# Reading a nanobody interface, side chain by side chain

Let's begin with a phenylalanine. It sits on a helix near the end of our target, a DUF4031 domain-containing protein from Streptomycetaceae, and it nestles against a valine and two tryptophans in the framework of a nanobody.

Here is the target: MTVYVDEITDHTRAARLKGLRYTRWSHLTADTRDELHAFAARLGLKRSWFQNATNYRWHYDVVPSKRALAIRLGAVEIDRYRLAELMAERRFSEALR

And here is the starting nanobody: EVQLVESGGGLVQPGGSLRLSCAASGFTFSDHFMSWVRQAPGKGLEWIGRITSGGSNLYNPSLESLVTISRDNSKNTLYLQMNSLRAEDTATYYCARSNVIIIGDSVSYGFYWGQGTTVTVSS

Predicted structure:
């Protein structure tokens, strides 16, 4: 069972729309929702920060310091293409459940 | 050109086992997630599972105890091991590779598919 983080990227537009002080973050996701929530709790993330709960793109946003901690705790680094591959497979599997 | 060729299908008795293979060419196999799906006669597609480039498996919960996906990157080959086969496992089995296109913030999803290999489970 595996937890993944992608690259840190600039989200300035999204940050402004949400009123956030920070503009750079990565996405944290996992093979299953339960693993993701358990791992996010270990990082000190609040459950209410869970994004896209009702579609295949479910994840948490992690700032650079939390991303670094996630990697120390065993999260696997992936790039945008591998994240998109993960989401594509998840979309198919979730549509069939 | 991406090519995926499934093999190893055939007639098997209930309770039997079968290993399917998928020969991949036209891309760097070790870089990609690979999937198995099946389609029973007259039915829609059913997702079996996938294996990441790093070898992490995820399975359809209804099939998890019956199937194992593996890969051999040195042979550009994906495998599906099936055990305790039942008549309801009769289907055409396809391997698939994601086709992901990223342009700016837009992501387009699709798959490359093989021709399939047919498994018939019958006494």
């Amino acid at each position: 069972m595996t937890v993944y983080v992608d690259e840190i990227t600039d989200h300035t537009r999204a940050a402004r729309l949400k009123g956030l002080r920070y503009t750079r973050w990565s996405h944290l996701t996992a093979d299953t929702r339960d693993e993701l929530h358990a791992f996010a709790a270990r990082l000190g993330l609040k459950r209410s920060w869970f994004q896209n709960a009702t579609n295949y793109r479910w994840h948490y946003d992690v700032v650079p310091s939390k991303r670094a901690l996630a990697i120390r705790l065993g999260a696997v680094e992936i790039d945008r293409y591998r994240l998109a591959e993960l989401m594509a497979e998840r979309r198919f599997s979730e549509a069939l459940r | 050109e991406v090519q995926l060729v499934e093999s190893g299908g055939g007639l098997v008795q209930p309770g039997g086992s079968l290993r399917l293979s998928c020969a991949a060419s036209g891309f760097t196999f070790s870089d990609h997630f690979m999937s198995w799906v099946r389609q029973a006669p007259g039915k829609g597609l059913e997702w079996i599972g996938r294996i990441t480039s790093g070898g992490s498996n995820l399975y359809n919960p209804s099939l998890e105890s019956l199937v194992t996906i593996s890969r051999d990157n040195s042979k550009n080959t994906l495998y599906l091991q099936m055990n305790s086969l039942r008549a309801e496992d009769t289907a055409t089995y396809y391997c698939a590779r994601s086709n992901v296109i990223i342009i700016g913030d837009s992501v387009s999803y699709g798959f490359y598919w093989g021709q399939g290999t047919t498994v018939t489970v019958s006494s």

Every structure and binding effect here is a computed prediction, presumably a reasonable guess, but never a measurement. Numbering runs sequentially along each chain, without an antibody scheme.

That phenylalanine is target F92, and its helix runs from R80 to L96. The nanobody's CDR1 and CDR3 loops lie along this helix, while CDR2 reaches target T2 and D31. Mutations are always in the binder, and we compare each variant with the template, the best design so far.

## 1. Positions 32 and 50

We start with H to V at position 32 and R to L at position 50. In CDR1, H32 hydrogen-bonds to target E85. In CDR2, R50 forms a salt bridge with target D31 and rests against E89.

Under these mutations, predicted affinity goes down sharply. No reliable pose emerges. Neither aliphatic replacement can pair with a carboxylate, which may matter, but we can't divide the blame.

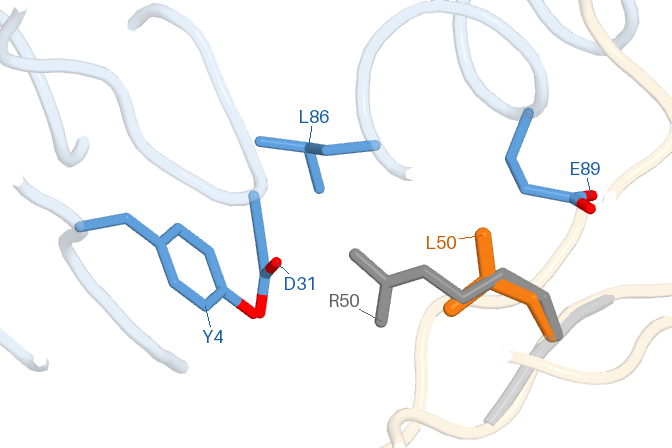
R to L at position 50, overlaid on the template's pose, with the old side chain gray, the new one orange, and target Y4, D31, L86 and E89 blue. Throughout, dashed lines are the polar contacts of just the one model drawn; the text counts only contacts that most of the models share.

## 2. Positions 50 and 109

Next come R to H at position 50, the partner of target D31, and Y to V at position 109. That CDR3 tyrosine covers target Y56, A84, M87 and A88.

Carrying both, the modelled complex appears less stable than the template's. Its geometry is uncertain, though both replacements are shorter and plausibly fall short of their partners.

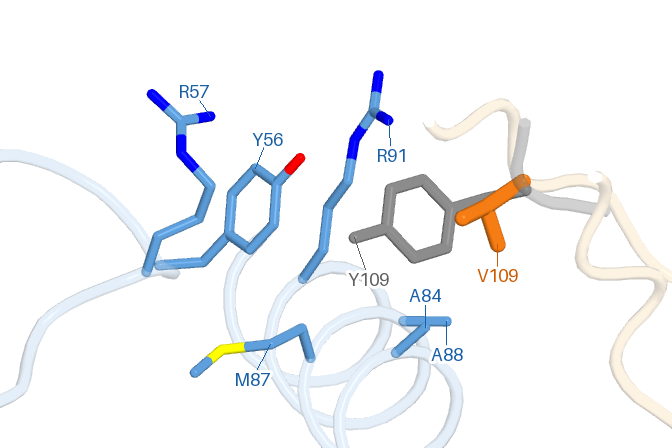
Y to V at position 109, with target Y56, A84, M87 and A88.

## 3. Positions 100 and 111

In CDR3, V100 touches target Y81, A84 and E85, while F111 lies against target A88 and E89. Consider V to T at position 100 with F to V at position 111, a pair predicted to worsen binding greatly.

The nanobody can't be placed with confidence. One mutation adds polarity and the other removes a ring, so either could weaken hydrophobic packing.

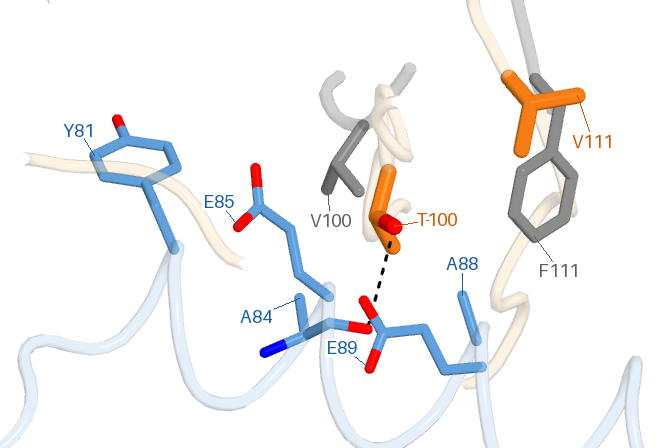
V to T at position 100 and F to V at position 111, with target Y81, A84, E85, A88 and E89.

## 4. Positions 104 and 109

Now take G to D at position 104 and Y to L at position 109. The glycine's backbone hydrogen-bonds to target R80, and the tyrosine spans target Y56 and the helix.

Under this pair, expected affinity drops steeply. With no dependable pose, we can only infer that the loop misses glycine's flexibility, tyrosine's broad ring, or both.

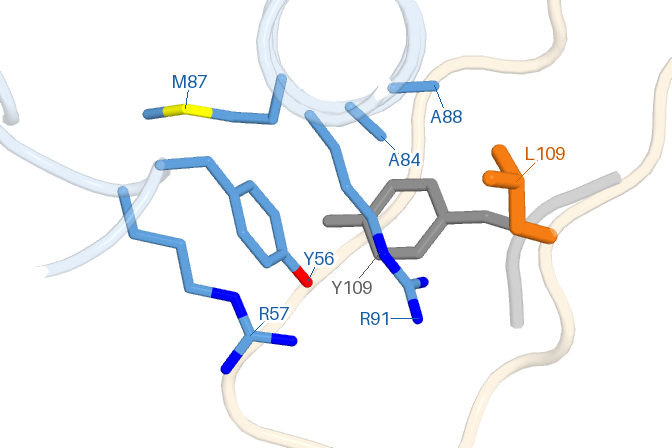
Y to L at position 109, overlaid on the template's pose beside target Y56, A84, M87 and A88.

## 5. Position 32

Here is a single mutation, H to N at position 32, replacing the histidine that bonds to target E85.

Carrying it, the predicted complex appears far less stable, and its arrangement is unresolved. Asparagine can also form hydrogen bonds, so the ring's bulk or reach may be what is missing.

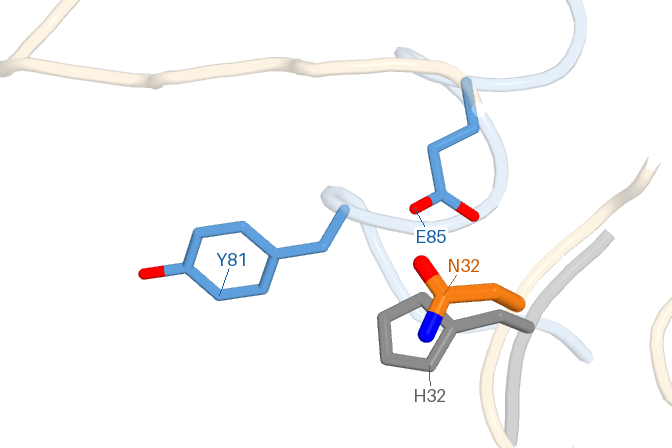
H to N at position 32, with target Y81 and E85.

## 6. Positions 33 and 50

Binder F33 sits against target R82, E85 and L86, and binder R50 pairs with target D31. Consider F to Y at position 33 and R to N at position 50, which together tend to worsen predicted binding.

We get no trustworthy pose. Losing arginine's charge is a plausible cause, although the added hydroxyl could also contribute.

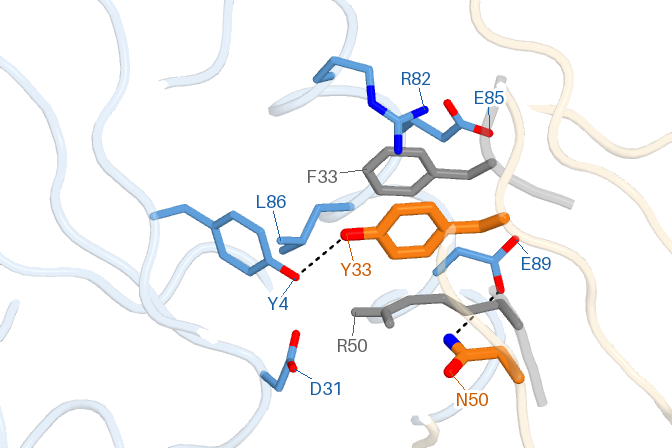
F to Y at position 33 and R to N at position 50, with target D31, R82, E85, L86 and E89.

## 7. Position 31

The nanobody has its own D31, in CDR1, whose backbone hydrogen-bonds to target R82. D to K at position 31 reverses its charge.

Under this mutation, predicted affinity goes up, and the variant becomes our template. The lysine only grazes target R82 and E85. Binder L58 now meets target D31, while binder P61 leaves target R97. Removing a negative charge near E85 may help, but the contacts offer no clear explanation. From here, we read contacts from this new template.

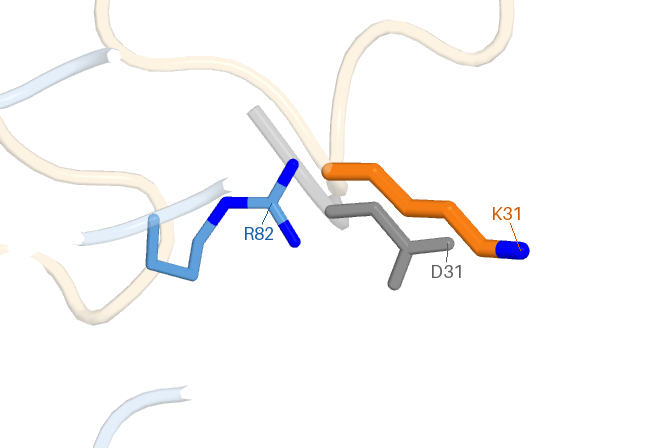
D to K at position 31, with target R82.

## 8. Positions 53 and 109

Our next variant combines S to R at position 53 with Y to F at position 109. The CDR2 serine brushes target R82, and the tyrosine contacts target Y56, M87, A88 and R91.

Carrying these, the computed complex appears much less stable. R53 presses against target R82, and F109 lacks the M87 contact. Binder H32 and F111 also lose their packing with target Y81 and A88, respectively. Repulsion between the arginines seems likely, though we can't separate it from the missing hydroxyl.

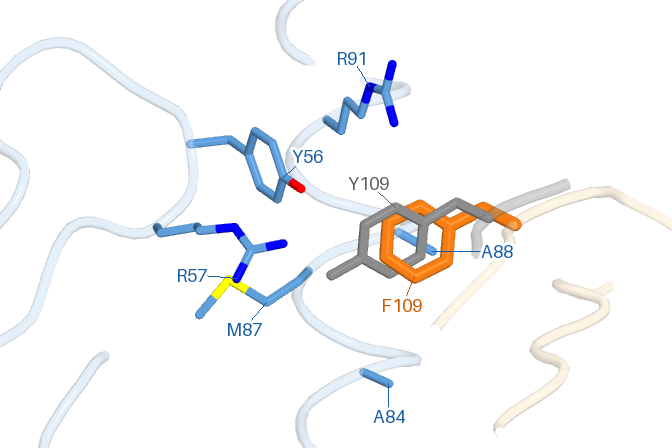
Y to F at position 109, with target Y56, M87, A88 and R91.

## 9. Position 97

At the base of CDR3, binder R97 makes only glancing contact with target Y81. Consider R to Q at position 97, which is expected to worsen binding.

The glutamine just reaches target E85. Meanwhile, binder H32 and V100 come away from target Y81, and binder Y109 from target Y56. Perhaps the arginine supports the loops that make those contacts.

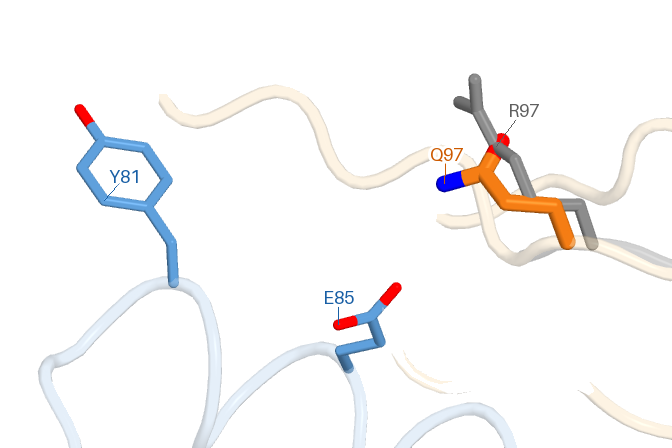
R to Q at position 97, with target Y81 and E85.

## 10. Position 33

What about F to P at position 33? The template's phenylalanine lies against target E85 and L86, and its backbone hydrogen-bonds to E85.

Under proline, modelled affinity falls a long way, and no convincing pose remains. Proline lacks an amide hydrogen and constrains the backbone, so it could disrupt both the bond and the packing.

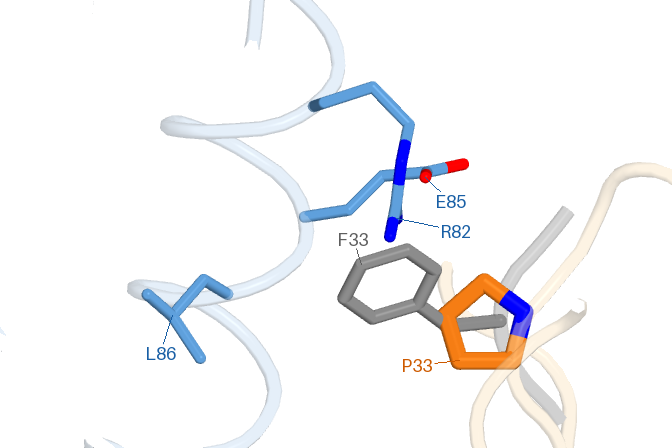
F to P at position 33, with target R82, E85 and L86.

## 11. Position 102

Now we make I to E at position 102, where CDR3 leans on target R80 and Y81.

Carrying glutamate, the complex is predicted to be far less stable. Its placement is uncertain, but this patch presumably prefers a hydrophobic partner, despite the nearby arginine.

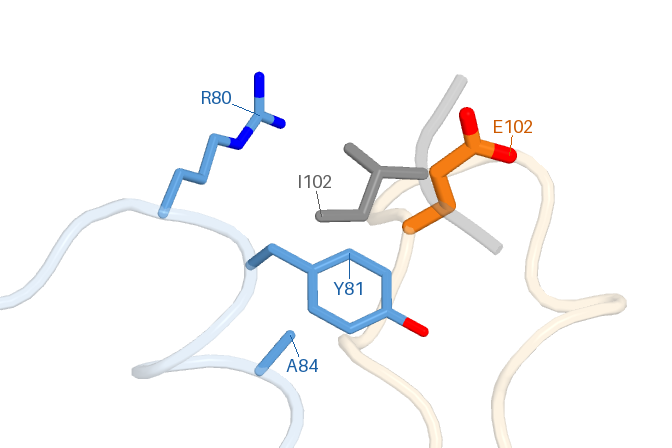
I to E at position 102, overlaid on the template's pose beside target R80, Y81 and A84.

## 12. Position 105

Further along CDR3, D105 skims target R80. Consider D to G at position 105, which tends to leave predicted binding alone. We keep the template.

Glycine makes no lasting contact. Binder H32 and V100 lose their packing with target Y81, and binder G104 its bond to target R80. These losses don't explain the unchanged outcome.

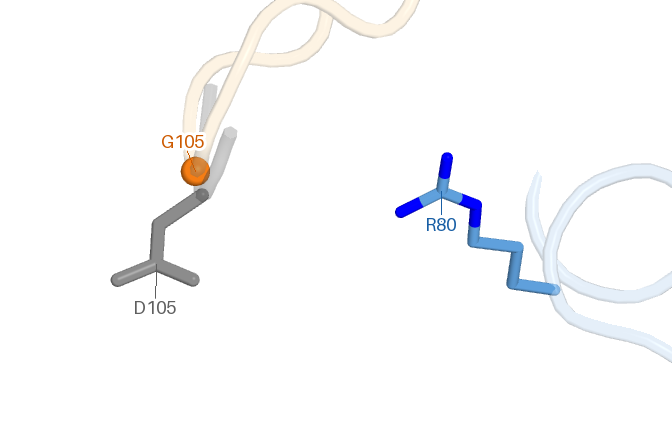
D to G at position 105, with target R80.

## 13. Positions 57 and 97

Next we pair N to H at position 57, in CDR2, with R to F at position 97. The original residues lightly touch target D31 and Y81, respectively.

Under these mutations, computed affinity goes down heavily. H57 still grazes target D31, and F97 has no consistent partner. Binder H32 shifts its packing from target Y81 to E85, while binder F33 loses its hold on E85. As in variant 9, replacing the arginine may unsettle neighbouring loops.

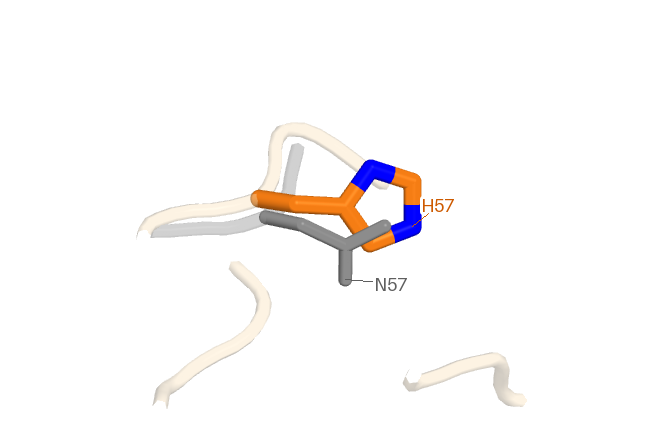
N to H at position 57, with no target residue near enough to draw.

## 14. Positions 31 and 102

This time, K to D at position 31 accompanies I to E at position 102. The lysine brushes target R82 and E85, and the isoleucine rests on target R80 and Y81.

Carrying both acids, the modelled complex appears much less stable. Yet binder D31 gains a salt bridge and backbone bond to target R82, and E102 pairs with target R80 and hydrogen-bonds to Y81. Elsewhere, binder F33 and G104 lose their backbone bonds to the target, and V100 leaves target Y81. The new salt bridges may not repay those losses and the cost of shedding water.

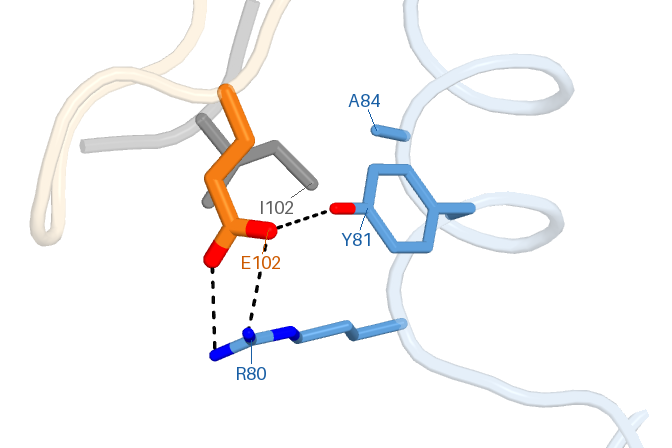
I to E at position 102, with target R80, Y81 and A84.

## 15. Position 53

Binder S53 is just within reach of target R82. Consider S to Q at position 53, which is predicted to leave binding about the same, so the template stays.

Glutamine also only brushes R82, and binder S35 loses its hydrogen bond to target E89. This edge of the interface seems to have room for a larger neutral residue.

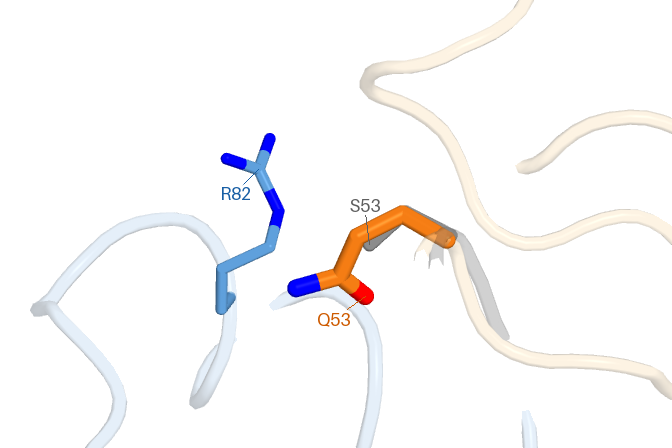
S to Q at position 53, with target R82.

## 16. Positions 33 and 98

Now take F to M at position 33 and S to A at position 98. The phenylalanine covers target E85 and L86, and the CDR3 serine hydrogen-bonds to E85.

Under this pair, expected affinity goes up, and both mutations enter the template. M33 keeps the packing and the backbone bond to target E85, and also reaches E89. A98 gives up serine's bond and only skims the helix. Binder Y109 loses target M87, and binder F111 loses target E89. Flexible methionine may fit the helix better, but neither mutation is tested alone.

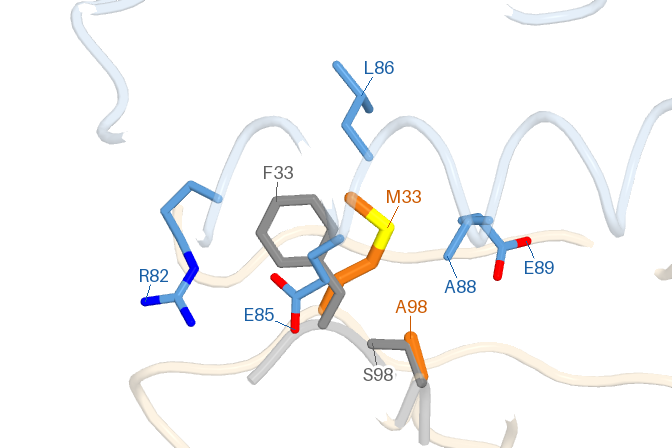
F to M at position 33 and S to A at position 98, with target R82, E85, L86, A88 and E89.

## 17. Positions 32 and 102

Here we combine H to Y at position 32 with I to W at position 102. The histidine contacts target Y81 and bonds to E85, while the isoleucine meets target R80 and Y81.

Carrying both, the predicted complex appears more stable, and we keep them. Y32 stays against target Y81 without the E85 bond, and W102 extends its coverage to target A84. Binder V100 loses target E85 but gains a backbone bond to Y81, binder Y109 regains target M87, and binder G104 loses its bond to target R80. Broader aromatic packing probably helps, though we can't credit either ring separately.

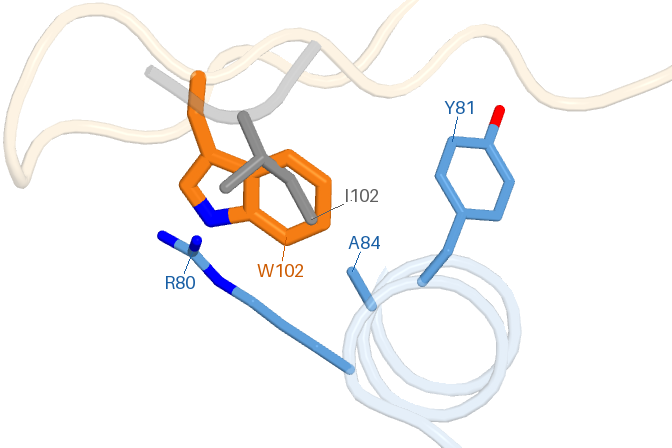
I to W at position 102, with target R80, Y81 and A84.

## What this target wants

The best design overall carries K31, Y32, M33, A98 and W102. It is predicted to bind far better than the start, with moderate confidence in the modelled interface.

Here is its sequence: EVQLVESGGGLVQPGGSLRLSCAASGFTFSKYMMSWVRQAPGKGLEWIGRITSGGSNLYNPSLESLVTISRDNSKNTLYLQMNSLRAEDTATYYCARANVIWIGDSVSYGFYWGQGTTVTVSS

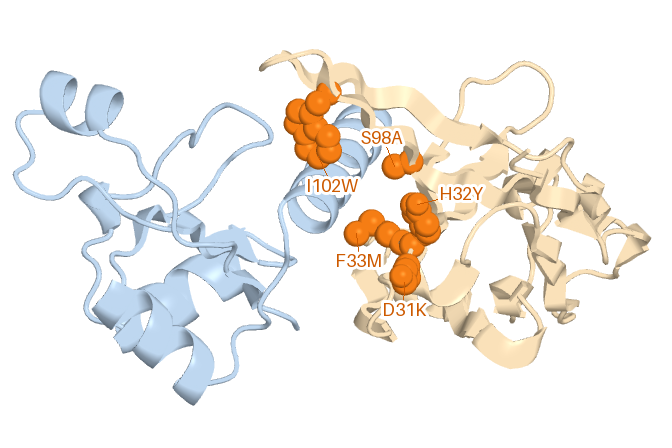
The whole final complex, with the target pale blue, the binder pale orange, and side chains that differ from the start as orange spheres.

So what do the predictions favor? Above all, they favor hydrophobic cover along the helix. Binder Y32, V100 and W102 gather around target Y81, and a methionine at 33 lies across target E85, L86 and E89 while keeping its backbone bond. A tyrosine at 109 spans target Y56 and M87, and binder V37, W47, F111 and W113 surround our opening phenylalanine, F92.

They also favor keeping arginine at binder position 50, opposite target D31, and at 97, where it may support the loops. Binder S35 and S56 add hydrogen bonds, though neither they nor the framework contacts are varied here.

Finally, the predictions argue against asparagine at 32, proline at 33 and glutamate at 102. Paired mutations suggest, less firmly, avoiding smaller residues at 109 and 111, polarity at 100, and a positive charge at 53 beside target R82.